Client: This site on an N-acetyltransferase from Bacillota mixes greasy patches with charged arginines and glutamates. How does a small binder cover the first without stranding the second away from water?

The target is: MIRKIEKDDKELFLRLTRAFYASPAVLHSVPDSYHTAVFEEMMRSDVYAEGYFLLADDGTVSGYALLAKTYSHEAGGLVVWIEEIYTAPEARGKGLGSEFFTFLEKRYGGVARRLRLETEPENERAEALYRRLGFEALGYRPFYKELNCDERNV

The starting minibinder is: MSERAAKLQFKLDWLNKELATYDDDNPDDFFTIGPGEKNAVPTRAELEAEAAEYQRMLDEELAKQ

Predicted complex (target, then binder):
Amino acid sequence: MIRKIEKDDKELFLRLTRAFYASPAVLHSVPDSYHTAVFEEMMRSDVYAEGYFLLADDGTVSGYALLAKTYSHEAGGLVVWIEEIYTAPEARGKGLGSEFFTFLEKRYGGVARRLRLETEPENERAEALYRRLGFEALGYRPFYKELNCDERNV
Amino acid sequence: MSERAAKLQFKLDWLNKELATYDDDNPDDFFTIGPGEKNAVPTRAELEAEAAEYQRMLDEELAKQ
């Protein structure tokens, strides 16, 4: 089952994101303040970010997913980015990730123009999974540049 | 236990939990989307190799004590 992350979930959300970012599945750590910041942004508004918990059949919170939203002139409207999907190691093999993709199509069908995600080029198994889910590869290479916006140094 | 040994132990424990729940019949349910993921859909063999590497690193770290 899928439920939206709400204000009373702060401690639970932070526990899950800290565990995921400390796990071997994540190569790059972030400052701990980033976990709080994304939670507060999701509580402030759903314009830029939304989060969901993934629940096992017994109601145990077994993972989370984070979405980012953009408007794309090329896509003709709202684009929903799947930034993170995480399931706890003890809850894998229960189809929670697949359930979340079905939820997104229902949640955003007729609202968003496009779902997007990214995977590393050498990850052929992930690409095969996403193609089975109806995704197609885009030919763009992403680039980034860090901007200095650290207000903690005031 | 040192802070580095504790972090290595946490990662090793994580991988051992993944291996204990790994479903050879449904490997596509073992996926992650997130920052810096090299293998978002790992095989059992890849998880075993990674656990062995963290075990080696942990053993080396503990030997310093």
């Amino acid at each position: 089952m899928i439920r939206k992350i709400e204000k009373d979930d702060k401690e639970l959300f932070l526990r899950l994101t800290r565990a995921f970012y400390a796990s071997p599945a994540v190569l790059h750590s972030v400052p701990d303040s980033y976990h709080t910041a994304v939670f507060e942004e999701m509580m402030r508004s759903d314009v830029y970010a939304e989060g969901y918990f993934l629940l096992a059949d017994d109601g145990t919170v077994s993972g989370y997913a984070l979405l980012a939203k953009t408007y794309s002139h090329e896509a003709g409207g709202l684009v929903v980015w799947i930034e993170e999907i995480y399931t706890a190691p003890e809850a894998r093999g229960k189809g929670l990730g697949s359930e979340f993709f079905t939820f997104l199509e229902k949640r955003y069908g007729g609202v968003a123009r496009r779902l997007r995600l990214e995977t590393e080029p050498e990850n052929e198994r992930a690409e095969a999974l996403y193609r089975r889910l109806g995704f197609e590869a885009l030919g763009y290479r992403p680039f980034y540049k860090e901007l200095n916006c650290d207000e903690r140094n005031v | 236990m040192s802070e580095r040994a504790a972090k290595l132990q946490f990662k090793l424990d994580w991988l051992n939990k993944e291996l204990a729940t790994y479903d050879d019949d449904n490997p596509d349910d073992f996926f992650t989307i997130g920052p810096g993921e090299k293998n978002a859909v790992p095989t059992r063999a890849e998880l075993e190799a990674e656990a062995a590497e963290y075990q080696r690193m942990l053993d080396e770290e503990l030997a310093k004590q």

Consultant: Its first helix lies against target P24 and P89, and a long loop runs past target R92, along the strand holding I85, and on to the helix bearing R125 and L129. Nothing here is measured in a lab: the structures and the effects of mutations are all computed predictions. Each candidate is built on the baseline, the best design so far, and compared with it.

Client: Take T21V. In the binder's first helix, T21 hydrogen-bonds to the backbone of target P89 and rests against E90.

Consultant: That is expected to help, and it becomes the baseline. V21 gives up the hydrogen bond but still meets target E90. Binder W14 and E18 gain packing against target R92, while W14 leaves A19 and Y86. Valine is threonine's nonpolar lookalike, so the hydroxyl seems dispensable here.

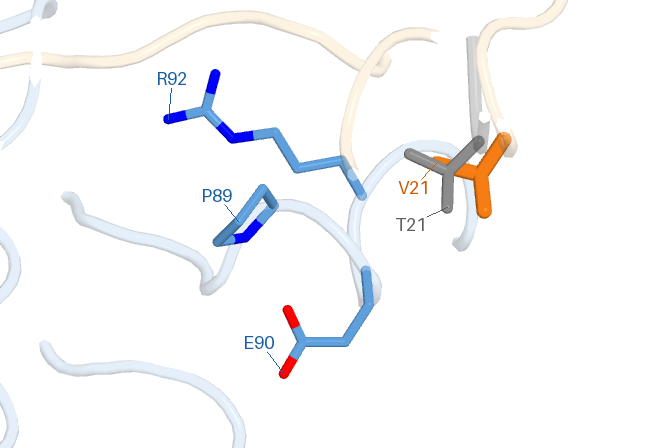
T21V beside target P89, E90 and R92, with the old side chain gray, the new one orange and the target's residues blue. In every panel, a dashed line is a polar contact in that particular model; a bond that most other predictions lack is treated as absent in the text.

Client: What about F30Q+F31L in the loop? F30 lies against target R92 and G93, and F31 reaches I85, G97, F101 and L129.

Consultant: Predicted binding is greatly reduced. No reliable bound arrangement emerges, so there are no new contacts to read. Removing neighboring aromatic rings may cost too much buried surface, but this pair cannot tell us which mutation matters.

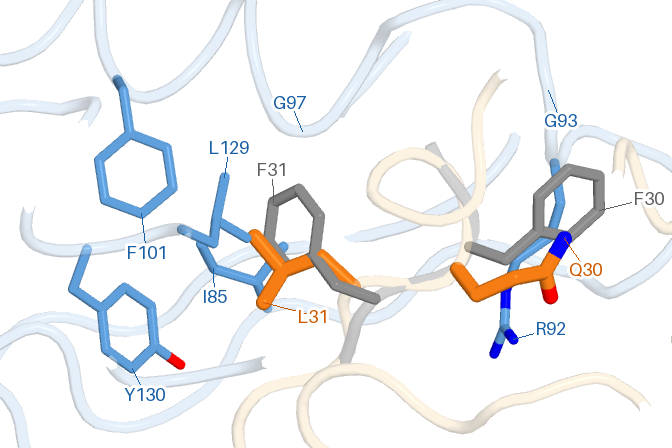
F30Q+F31L with target I85, R92, G93, F101 and L129.

Client: And F30Q alone, replacing the ring beside target R92 and G93?

Consultant: It comes out far behind in the prediction. Q30 keeps target R92 but loses G93, and binder F10, W14 and F31 each shed some packing. A flexible amide probably covers this surface less well than a flat ring. This mutation could account for the previous result by itself.

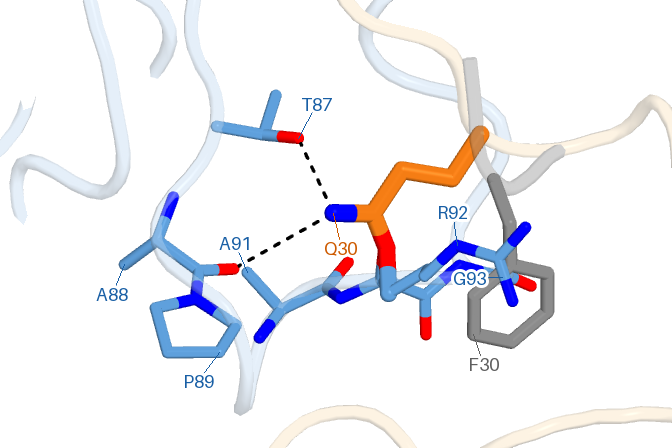
F30Q near target P89, R92 and G93.

Client: Suppose we take F30Q+E50M. Besides F30's contacts with target R92 and G93, there is E50 in the binder's second helix, just grazing target P24.

Consultant: This is expected to be a much weaker binder. M50 does settle against target P24, but Q30 only brushes R92 and G93, and binder E46 loses its salt bridge to target R125. Whatever methionine adds, it does not appear to replace the ring.

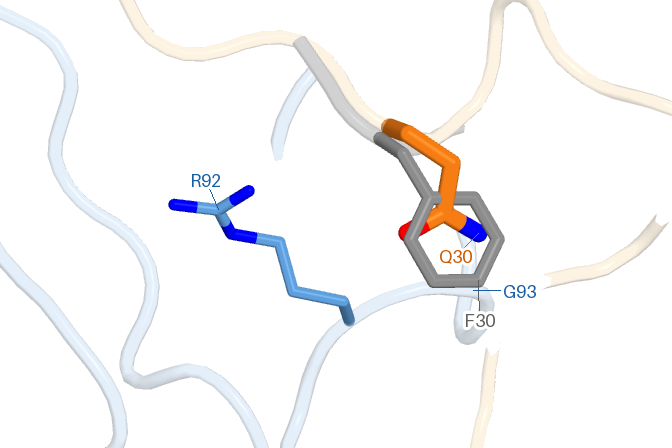
The F30Q mutation of F30Q+E50M, with target R92 and G93.

Client: How does F10M fare? F10, in the first helix, covers target A19 and A22.

Consultant: It is predicted to diminish binding sharply, and the complex has no dependable placement. Methionine is also greasy, so hydrophobicity alone seems insufficient. Small alanines may offer a shallow surface that suits a broad, rigid ring.

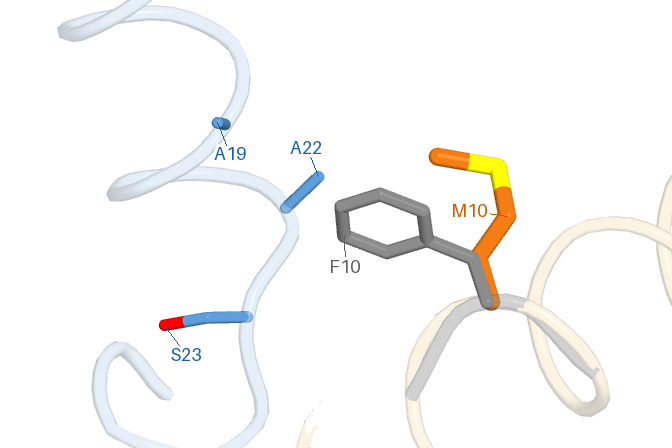
F10M with target A19, A22 and S23.

Client: Consider W14E+E18W, along the same helix. W14 touches target S23, P24, P89 and R92, while E18 touches P89 and forms a salt bridge with R92.

Consultant: The swap is expected to hurt badly, leaving the binder's position uncertain. The composition is the same, but a charge now occupies the spot between the target's prolines and the ring moves a helical turn along. Either change could be responsible.

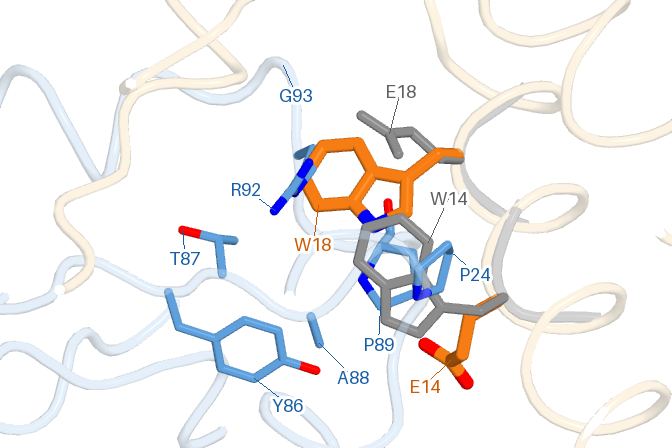
W14E+E18W laid onto the earlier design's pose, with target P24, Y86, P89 and R92.

Client: What happens with L15K? That leucine, also in the first helix, leans on target P24.

Consultant: Predicted binding is reduced. K15 still reaches target P24, but binder F10 loses target A19 and binder K11 loses its hydrogen bond to the A22 backbone. Binder W14 trades target R92 for A19 and Y86. Lysine may seat the helix less well than a branched, nonpolar side chain.

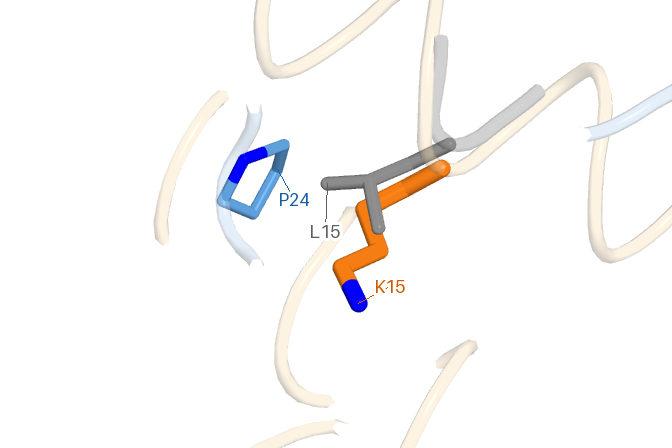
L15K with target P24.

Client: And E18A+F31L? E18 has its contact with target P89 and its salt bridge to R92, and F31 sits among I85, G97, F101 and L129.

Consultant: Together they are predicted to boost binding substantially, so the baseline is now T21V+E18A+F31L. A18 keeps target P89 without the salt bridge. L31 keeps target F101 and L129, exchanging I85 and G97 for Y130. Binder W14 now packs against and hydrogen-bonds to target Y86, and binder V21 meets target R92, though binder D29 loses a backbone hydrogen bond to target G93. Smaller side chains may let the helix and loop settle better, but neither mutation can take the credit alone.

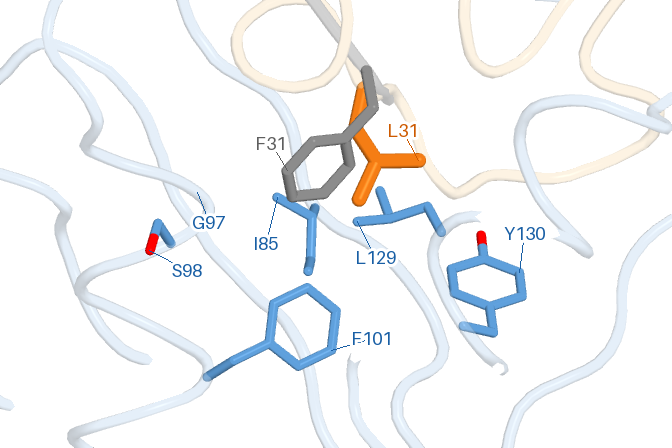
The F31L mutation of E18A+F31L, with target I85, F101, L129 and Y130.

Client: How about K17R+L31I? K17 in the first helix lies along target P89 and E90, and L31 contacts F101, L129 and Y130.

Consultant: The pair falls far behind in the prediction. R17 gains a salt bridge to target E90, and I31 keeps leucine's partners. However, binder V21 leaves target R92, binder T32 leaves target A25, and the binder's A40 backbone loses a hydrogen bond to target N123. Isoleucine branches closer to the backbone and might strain the loop, though arginine could also be the cause.

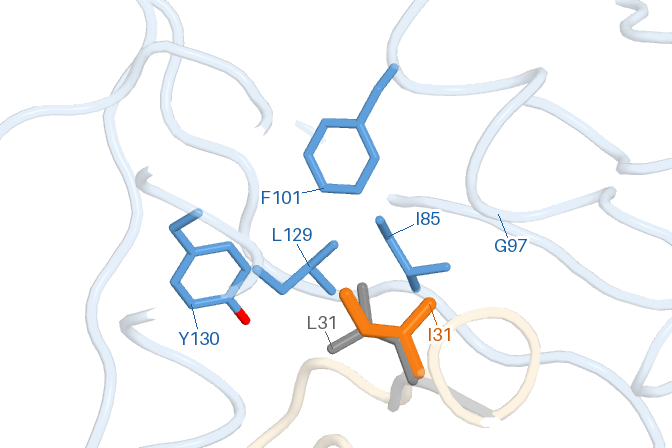
The L31I mutation of K17R+L31I, with target F101, L129 and Y130.

Client: What of V21A+K38Y? V21 rests on target R92, and K38, in the loop, on target L27.

Consultant: Expect a much weaker binder, going by the prediction. A21 touches target E90 instead of R92, and Y38 leaves L27 to skim A25 and N123. Binder I33 also loses target Y130. Alanine may be too short, or tyrosine a poor fit, or both.

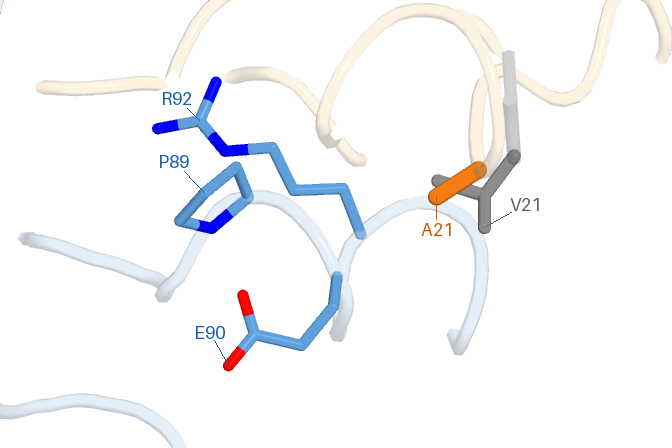
The V21A mutation of V21A+K38Y, with target P89, E90 and R92.

Client: Then T43W? This loop threonine sits against target R125.

Consultant: It is expected to hurt considerably. W43 stays on target R125, which gains a hydrogen bond and salt bridge from binder D24 and a hydrogen bond from the binder's P42 backbone. Meanwhile binder A18, T32 and A40 lose contacts with target P89, A25 and N123, respectively. The bulky ring may make local gains at the expense of the wider fit.

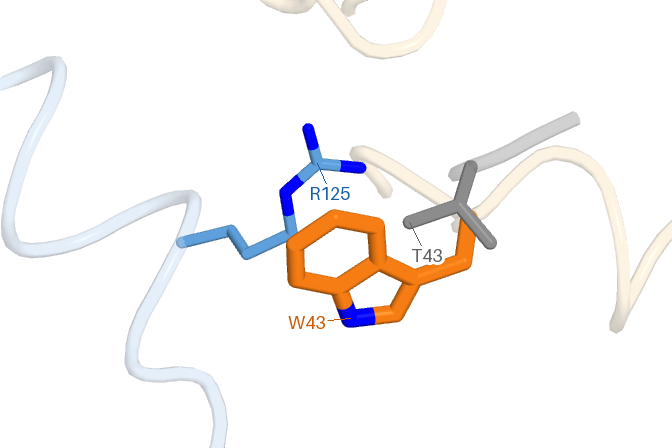
T43W with target R125.

Client: Where does I33T land? In the loop, I33 touches target E84, I85 and Y130, and pairs backbone to backbone with I85.

Consultant: Predicted binding drops steeply. T33 preserves the pairing and packing with target I85 but loses E84 and Y130. Backbone pairing seems insufficient without a larger nonpolar side chain to fill the space beside it.

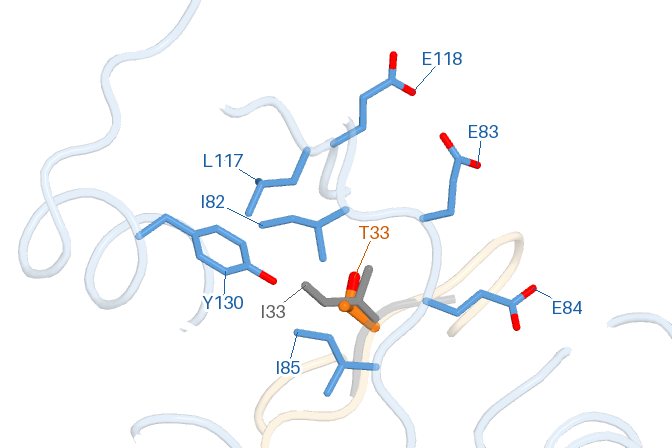
I33T with target E84, I85, L117 and Y130.

Client: And T32D+N39Q, both in the loop? T32 contacts target F20 and A25 and hydrogen-bonds to R92, while N39 hardly reaches target N123.

Consultant: That candidate comes out behind in the prediction. D32 keeps the packing and makes a salt bridge with target R92, while Q39 only skims E122, N123 and R125. Binder A40 loses its hold on target N123. Taking a carboxylate out of water may cost more than the bridge repays, but the two mutations are not separated.

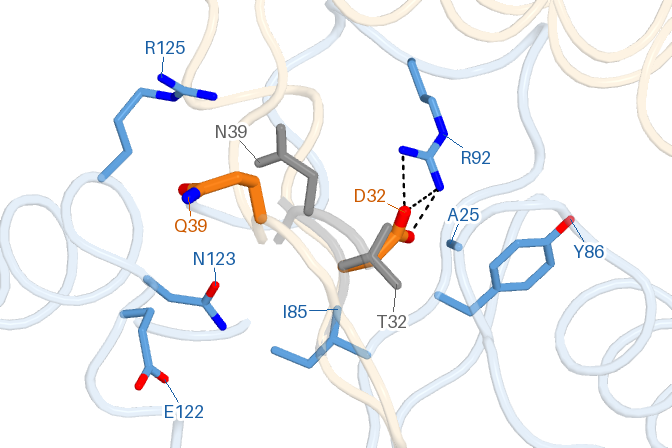
T32D+N39Q with target A25, R92, E122, N123 and R125.

Client: What about L31F+E37H? L31 is against target F101, L129 and Y130, and E37, further along the loop, has only faint contact with A25, T119, E120 and N123.

Consultant: It is predicted to diminish binding greatly. F31 returns to target I85 and G97, keeping F101 and L129 but losing Y130. H37 merely brushes target L27 and E120, and binder T32 and A40 lose target A25 and N123. That fits a preference for leucine at binder position 31, although histidine may contribute.

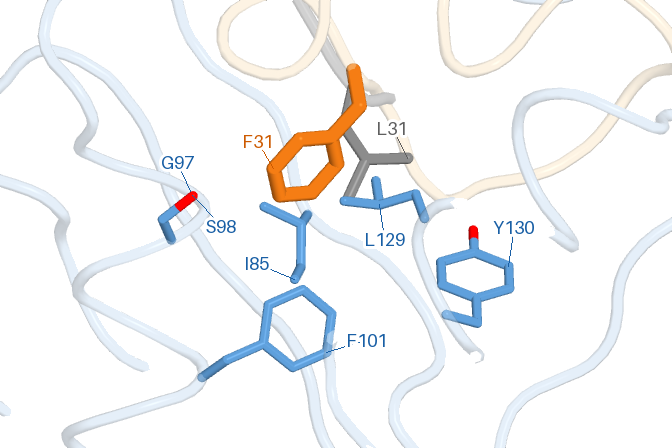
The L31F mutation of L31F+E37H, with target I85, G97, F101, L129 and Y130.

Client: And L31F+I33M? Both old residues touch target Y130, with L31 also on F101 and L129, and I33 on E84 and I85.

Consultant: This is expected to be a weaker binder. F31 again trades target Y130 for I85 and G97. M33 keeps the backbone pairing and spreads across target I82, E83, I85, L117 and Y130, while binder A40 loses target N123. The wider reach brings no net gain, perhaps because the two side chains crowd the loop.

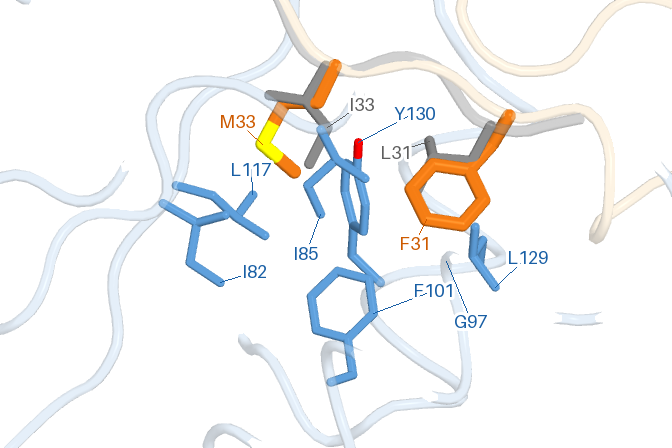
L31F+I33M with target I82, I85, F101, L117 and Y130.

Client: What does W14S do? In the first helix, W14 spans target S23, P24, Y86, P89 and R92, and hydrogen-bonds to Y86.

Consultant: Predicted binding is much reduced. S14 keeps only target P24. Binder E37 picks up target A25, but binder F30 and T32 lose their hydrogen bonds to target R92. Tryptophan probably both fills this space and positions that arginine for the loop.

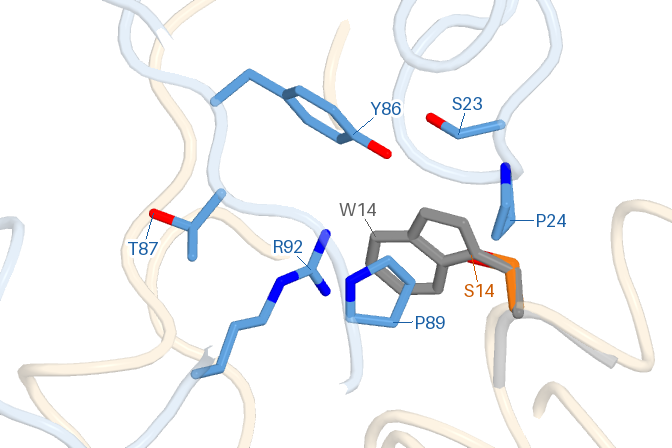
W14S with target S23, P24, Y86, P89 and R92.

Client: Which design stands best overall?

Consultant: T21V+E18A+F31L, which is far ahead of the start in predicted binding and has a confidently modelled interface.

Its sequence is: MSERAAKLQFKLDWLNKALAVYDDDNPDDFLTIGPGEKNAVPTRAELEAEAAEYQRMLDEELAKQ

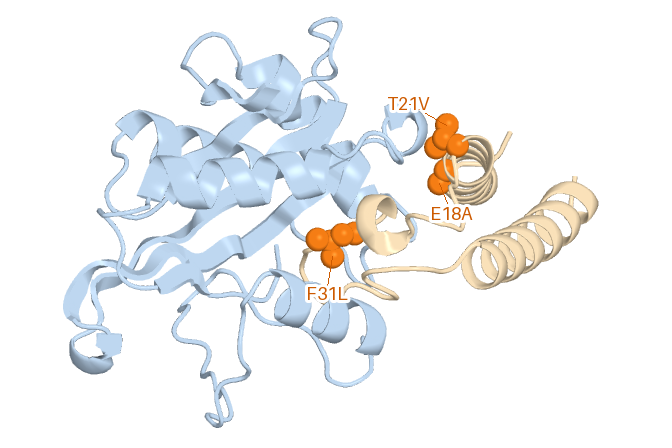
The whole final complex, with the target pale blue, the binder pale orange and the side chains that differ from the start as orange spheres.

Client: So what does this target want from a binder?

Consultant: The predictions favor aromatic rings at binder positions 10, 14 and 30: phenylalanine over target A19 and A22, tryptophan between P24, Y86 and P89, and phenylalanine against R92 and G93. They also favor binder L15 on target P24, valine over threonine at binder position 21, and binder I33 beside target I85 and Y130, with its backbone paired to the strand. Binder A18 and L31 are favored as a pair, the alanine on target P89 and the leucine among F101, L129 and Y130.

They argue against giving up those rings, making binder position 15 or 33 polar, or putting tryptophan at 43. They also give little reason to chase salt bridges: candidates adding one to target E90, R92 or R125 fall behind, while the best design gives one up. What they favor is a close, largely nonpolar fit that keeps helix and loop seated together.